A binder for this site faces a surface made largely of loops, where backbone amides and carbonyls lie among aromatic, aliphatic and charged side chains. It must cover the greasy parts while finding partners for the polar groups it cuts off from water. The target is a possible bacterial NADPH dehydrogenase, and the binder is a 93-residue minibinder. All structures and binding outcomes here are computed, not measured.

Target: MKKVLVISGHPDLENSTANKAIIESLTKKMPEITIHRLDKAIKNDNFDIEKEQEQLLQYDTYVFVSPFHWFYCSSLMKKWIDNVFSESFFQGGKIKGKNIVFSFTTGAPAEIYSHDGLLKHTVEELTLAISSIALYTGMNKLGYVVSNDMNFCTKEHGNERLQEVLKKAEKHADKIIELVK

Starting binder: SKVKVRLLDKARKVLAAVRKMGDGNSPADAERLRRDVERMLAESAGDPDAENFRELLRQVLAAIAQGKTKQELYNIVTEYMVEHFPEILFNRN

Predicted starting complex, target first:
């Protein structure tokens, strides 16, 4: 059985609507998944690198879940990658052959992330540098899951917008599960 | 702010209305979009904070009259959204 580690890069998951809903749907639908919250793992702007690496080694499949911040993953997730994927860690072949899924949520509508749209590039094209981690480390990229237009303001939005975001988050989680099962 | 959230939601509704057009940009689809946008324009008339949104609606109406494609209409609305609500490019959710 493949052991799945979900790495949540949201800087404040408890106050997230979309990312929290995705994580909750994953846990409900696939209770054997382990959720690793980077916003709780970081202490005084640092990670315990050895502990992070030891955890990664216990799993067969990683799911990187991040909000889309200025056309990329969160700075929290980037910091974790830069510190934890050290040369000594990956050059030993320790994560070679493991599986990885990339998951993004955008605040902007899908129509800007297309070749004819405002930004001329898809979310996957904008994040190719992240997926190159799989190539360089010898991991198997199982896929990308993207949900657009996930903006939600707790103080201002009503139940209709909330249900729209929650429904999209549930479908997003279903796509992740399909990739990792 | 309340004003930004309200106007962003209105722009999202315009985008949703454009999405309902078929790929062929039929006269029936264009007429339906025109009526929806005219209604939105009339509903916004009394809101002093909505002048930039009304300008978006007038731009969309002009584009419909010029026979612009569904994609061109998307770009009009999304340019407005990014210009006035750049925070959507930094998803807090």
């Amino acid at each position: 059985m493949k052991k799945v580690l979900v790495i949540s890069g949201h800087p404040d998951l408890e106050n997230s609507t979309a990312n929290k809903a995705i994580i909750e749907s994953l846990t409900k639908k696939m209770p054997e998944i382990t959720i690793h919250r980077l916003d709780k793992a970081i202490k005084n702007d640092n990670f315990d690198i050895e502990k992070e690496q030891e955890q990664l080694l216990q799993y067969d499949t990683y799911v990187f879940v991040s909000p889309f911040h200025w056309f990329y993953c969160s700075s929290l997730m980037k910091k974790w990658i830069d510190n934890v994927f050290s040369e000594s860690f990956f050059q030993g072949g320790k994560i070679k052959g493991k599986n990885i899924v990339f998951s993004f949520t955008t605040g902007a509508p899908a129509e800007i992330y297309s070749h004819d749209g405002l930004l001329k590039h898809t979310v996957e094209e904008l994040t190719l540098a992240i997926s190159s981690i799989a190539l360089y480390t010898g991991m198997n990229k199982l896929g990308y899951v993207v949900s657009n237009d996930m903006n939600f303001c707790t103080k201002e939005h009503g139940n209709e917008r909330l249900q729209e975001v929650l429904k999209k988050a549930e479908k997003h989680a279903d796509k992740i599960i399909e990739l990792v099962k | 702010s309340k004003v930004k959230v309200r106007l962003l939601d209105k722009a999202r509704k315009v985008l949703a209305a454009v999405r309902k057009m078929g790929d062929g940009n039929s006269p029936a689809d264009a007429e339906r979009l025109r009526r929806d946008v005219e209604r939105m324009l009339a509903e916004s008339a009394g809101d002093p904070d909505a002048e930039n949104f009304r300008e978006l609606l007038r731009q969309v109406l002009a584009a419909i009259a010029q026979g612009k494609t569904k994609q061109e209409l998307y770009n009009i609305v999304t340019e407005y959204m990014v210009e006035h609500f750049p925070e959507i490019l930094f998803n807090r959710n």

The starting binder is the current lead until a mutant improves on it. The first mutant is E79->K + N91->H. Binder E79, in helix 4, rests on target L118, while N91, in the tail, hydrogen-bonds to target F68, H69 and T105. The short version: likely no change in binding. K79 only grazes L118, but H91 keeps those bonding partners and adds packing against P67 and M150, so the pocket seems to accept a ring. Neither replacement is kept.

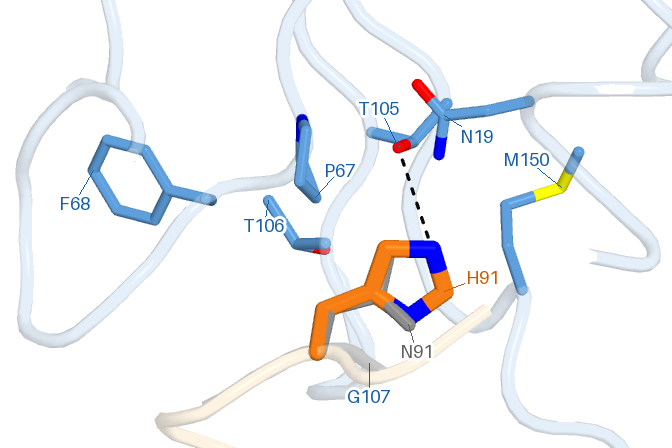
N91->H near target P67, F68, T105 and M150, with the old side chain gray, the new one orange and target residues blue. Only one of the repeated predictions is pictured each time, with dashes for its possible hydrogen bonds; the text counts only contacts that most of the models share.

L15->A changes a helix 1 leucine that lies against target P109. The predicted effect on binding is negative. Alanine makes no lasting contact, probably because a methyl group cannot reach across the gap. Leucine stays.

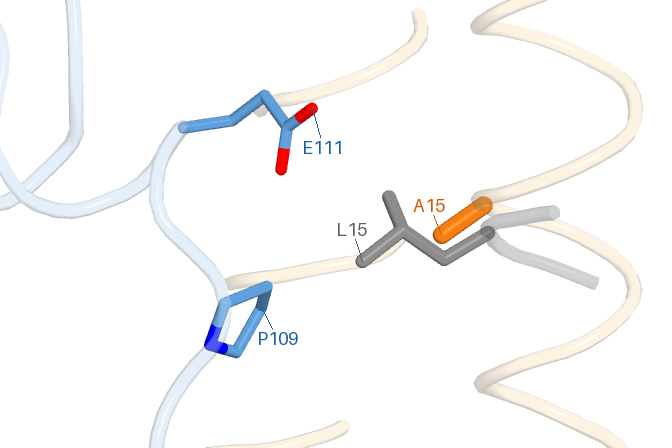
L15->A beside target P109 and E111.

In V5->T + L15->I, the same leucine changes along with V5, which touches target C153, E156 and H157. When this pair is modeled, the complex is essentially unaffected. T5 retains E156 and H157, and I15 just brushes E111. Both roughly preserve side-chain size, which may explain the tolerance. The current lead stands.

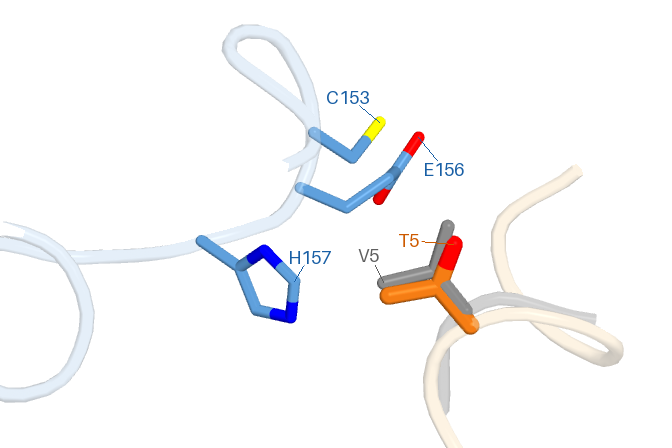
V5->T beside target C153, E156 and H157.

Next is Y74->Q + R92->Q. Binder Y74 leans on target E111, and R92 bonds to target H10 through its backbone. Once these replacements are made, the binder is expected to grip more tightly than the current lead. Q74 still meets E111. Q92 settles against P67, T105 and T106 and hydrogen-bonds to T105 through G107, largely taking over from N91. A neutral amide suits such a pocket because it both donates and accepts hydrogen bonds, although Q74 may share the credit. This mutant becomes the current lead.

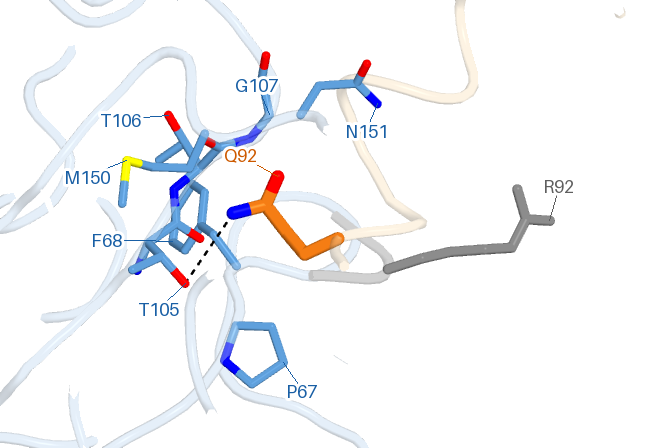
R92->Q among target P67, T105, T106 and G107.

N91->Q + Q92->F alters that newly seated glutamine and its neighbor, which now only grazes target N151. The short version: binding likely stays the same. Q91 has no stable contact. F92 fills the pocket and reaches M150, so added packing plausibly offsets the lost side-chain hydrogen bonds. Neither is adopted.

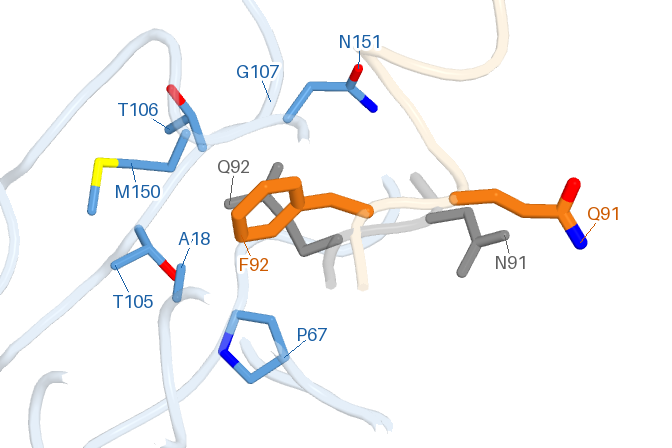
N91->Q + Q92->F near target P67, T105, M150 and N151.

V82->F enlarges a helix 4 residue that touches target L118. The computed effect on binding is neutral. Phenylalanine meets the same leucine, so the extra bulk apparently finds little more to cover. Valine remains.

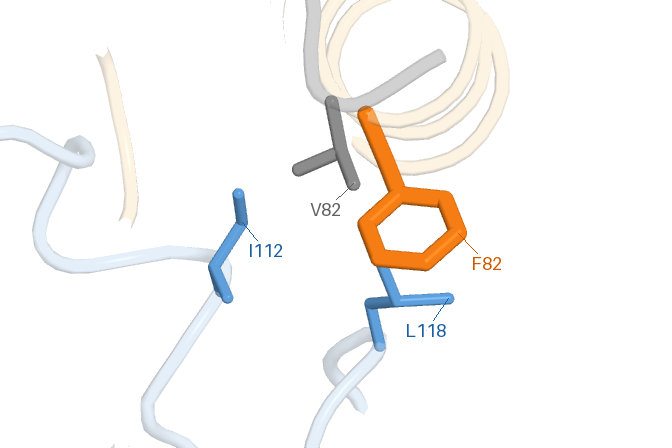
V82->F near target I112 and L118.

I88->W replaces a helix 5 residue that sits against target G107 and A108 and shares a backbone hydrogen bond with A108. In the model, the complex is stabilized. W88 bonds through its backbone to N151 instead, while binder L89 takes up backbone bonds with G107 and A108. The benefit may come from this reseating of the helix as much as from the indole itself. W88 joins the current lead.

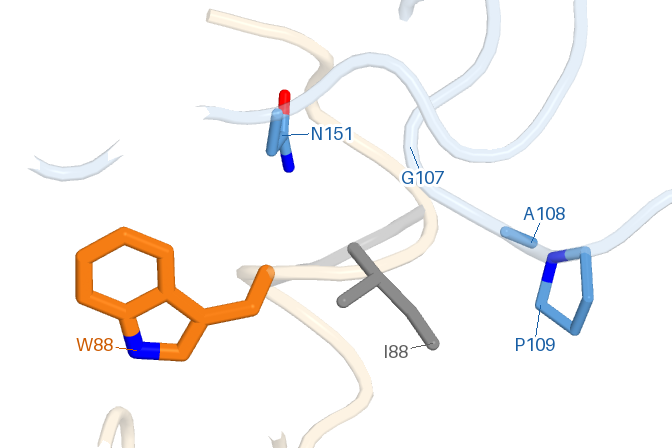
I88->W near target G107, A108 and N151.

In R12->Q + E87->R, binder R12 starts with salt bridges to target D149 and E164, despite the nearby positive R161, and E87 skims target W70. With these replacements, the predicted grip is looser than the current lead's. Q12 manages a hydrogen bond to D149, and R87 finds no steady partner. Losing the charge pairing is the likeliest cause, though the replacements are not separated. Both are dropped.

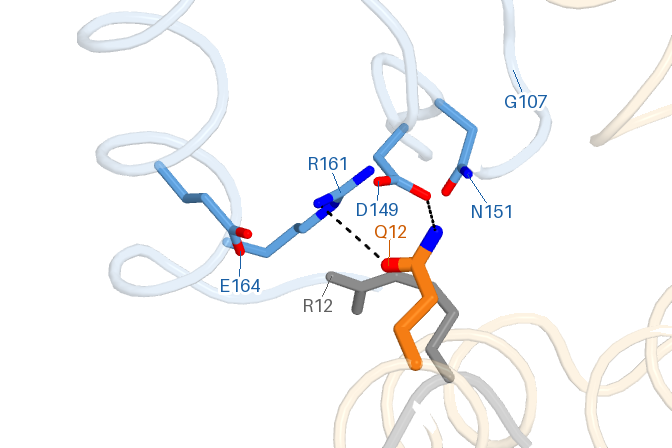
R12->Q near target D149, R161 and E164.

D9->Y changes a helix 1 aspartate that, in the current lead, lightly touches target H157. The short version: likely worse binding. Tyrosine touches H157 just as lightly, so the contacts do not explain the loss. Aspartate stays.

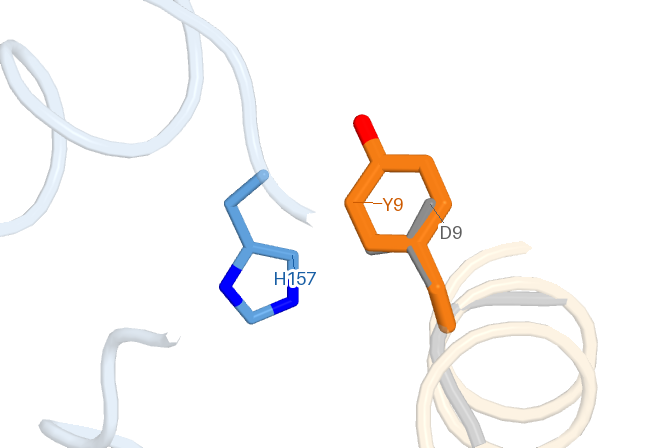
D9->Y beside target H157.

L15->I + N91->H combines replacements seen earlier in different company. Binder L15 now contacts target P109 and E111, and N91 hydrogen-bonds to target H69. The predicted effect is positive. I15 keeps E111 and H91 keeps H69, while binder N75 and T78 gain contact with L118, and W88 with H157. A small shift of the whole interface may be responsible, and neither replacement can be credited alone. This mutant becomes the current lead.

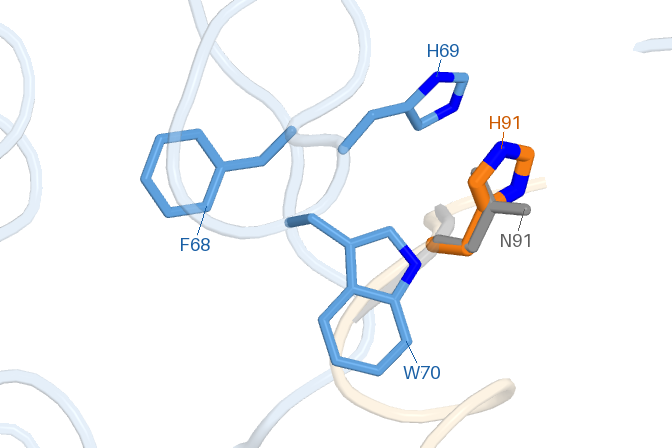
N91->H beside target F68, H69 and W70.

In N75->H + L89->Y, binder N75 starts bonded to the backbone of target D116 and touching L118, while L89 packs and backbone-bonds with target A108. The modeled complex is strongly destabilized. H75 loses its contacts, Y89 keeps A108 and extends to P109, and the distant binder R12 loses its salt bridge to E164. The larger ring may wedge the partners apart, but the lost N75 bond could also matter. The current lead is unchanged.

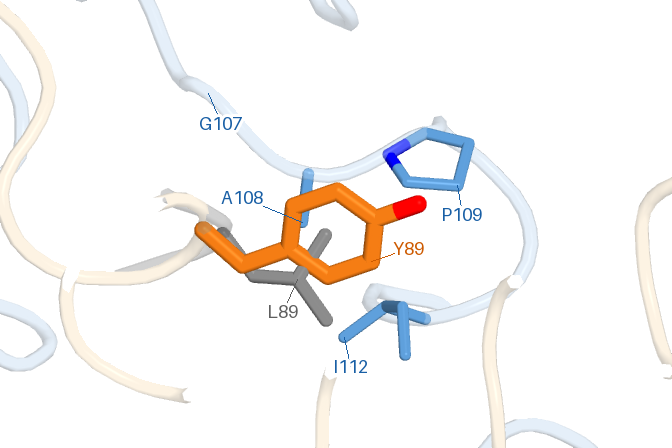
L89->Y near target A108, P109 and I112.

E87->D + W88->I shortens the residue skimming target W70 and removes the tryptophan, which now lies against target N151, C153 and H157. The binder is then expected to grip far more loosely than the current lead. D87 has no steady contact, I88 returns to A108, and R12 again loses E164. This fits the earlier benefit of tryptophan, although D87 may add to the loss. Neither is kept.

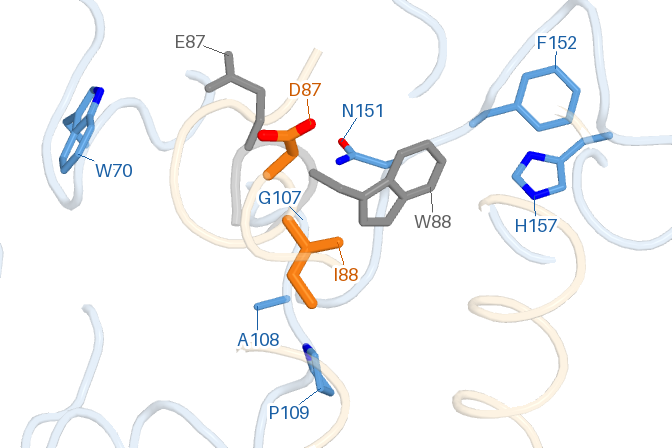
E87->D + W88->I near target W70, A108, N151 and H157.

L89->F changes only the leucine seated on target A108. The short version: likely much worse binding. Like tyrosine, phenylalanine keeps A108 and reaches P109, and here binder N75 and T78 lose L118. With no hydroxyl or second replacement to blame, the ring itself appears too bulky for this seat. Leucine remains.

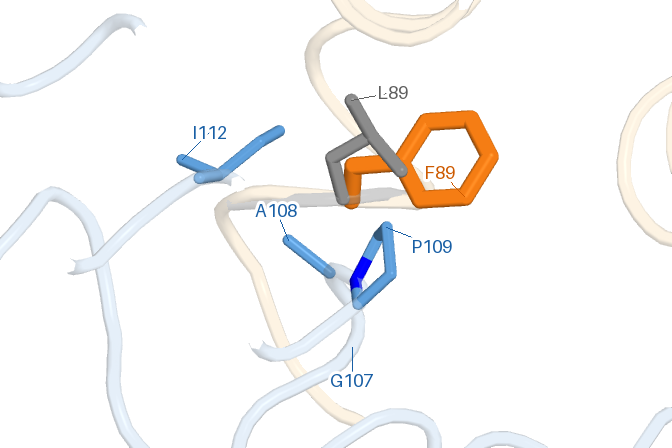
L89->F near target G107, A108 and P109.

S1->E changes the binder's first residue, which has no stable target contact. The computed effect is neutral. Glutamate merely brushes target C153 and probably stays mostly in water. It is not adopted.

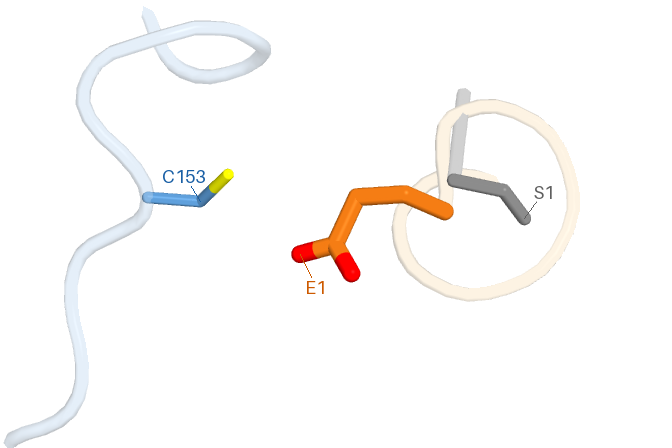
S1->E near target C153.

N75->V + F90->L removes the asparagine bonded to target D116 and shrinks F90, which nestles among target W70, F71, I112 and L119. When modeled, the complex is destabilized. Valine's side chain cannot hydrogen-bond and barely reaches D116. L90 keeps W70 and F71 but loses I112 and L119. Either the missing bond or the underfilled patch could explain the loss, and both replacements are dropped.

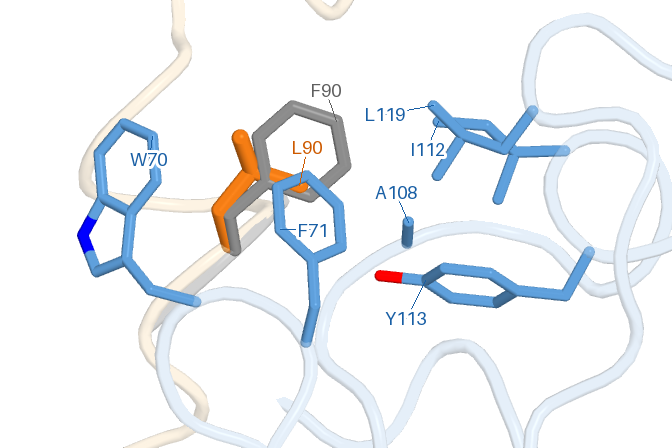
F90->L among target W70, F71, I112 and L119.

The best design overall carries L15->I + Y74->Q + I88->W + N91->H + R92->Q. It is predicted to bind far better than the starting binder, with a confidently modeled interface.

Final binder: SKVKVRLLDKARKVIAAVRKMGDGNSPADAERLRRDVERMLAESAGDPDAENFRELLRQVLAAIAQGKTKQELQNIVTEYMVEHFPEWLFHQN

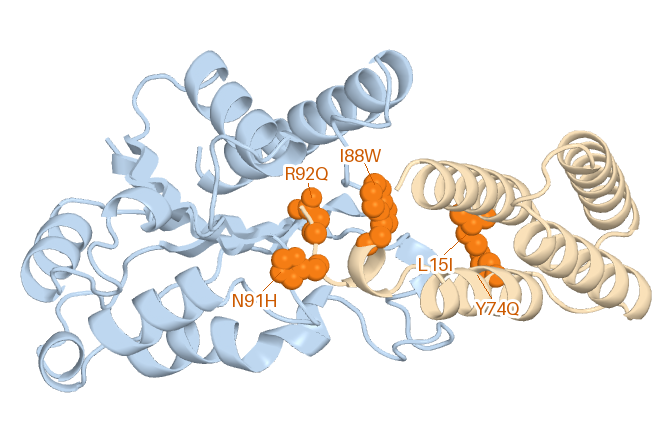
The final complex, with the target pale blue, the binder pale orange and side chains that differ from the start as orange spheres.

The predictions favor a binder whose helix 5 and tail follow the target's loops and pair with their backbone. The clearest preferences are tryptophan at binder position 88, near target N151 and H157, and leucine at 89, against A108. Evidence from paired replacements also favors phenylalanine at 90 for the patch around target W70 and I112, histidine at 91 beside H69, and glutamine at 92 in the T105 pocket, where phenylalanine is tolerated too.

Along the other helices, the predictions favor arginine at binder position 12 for target D149 and E164, leucine or isoleucine at 15, and asparagine at 75 for the D116 backbone, though 12 and 75 change only in pairs. Positions 1, 5, 79 and 82 appear tolerant of the replacements tried. Above all, the models argue against aromatic rings at 89, and they also disfavor tyrosine at 9, alanine at 15 and a return to isoleucine at 88.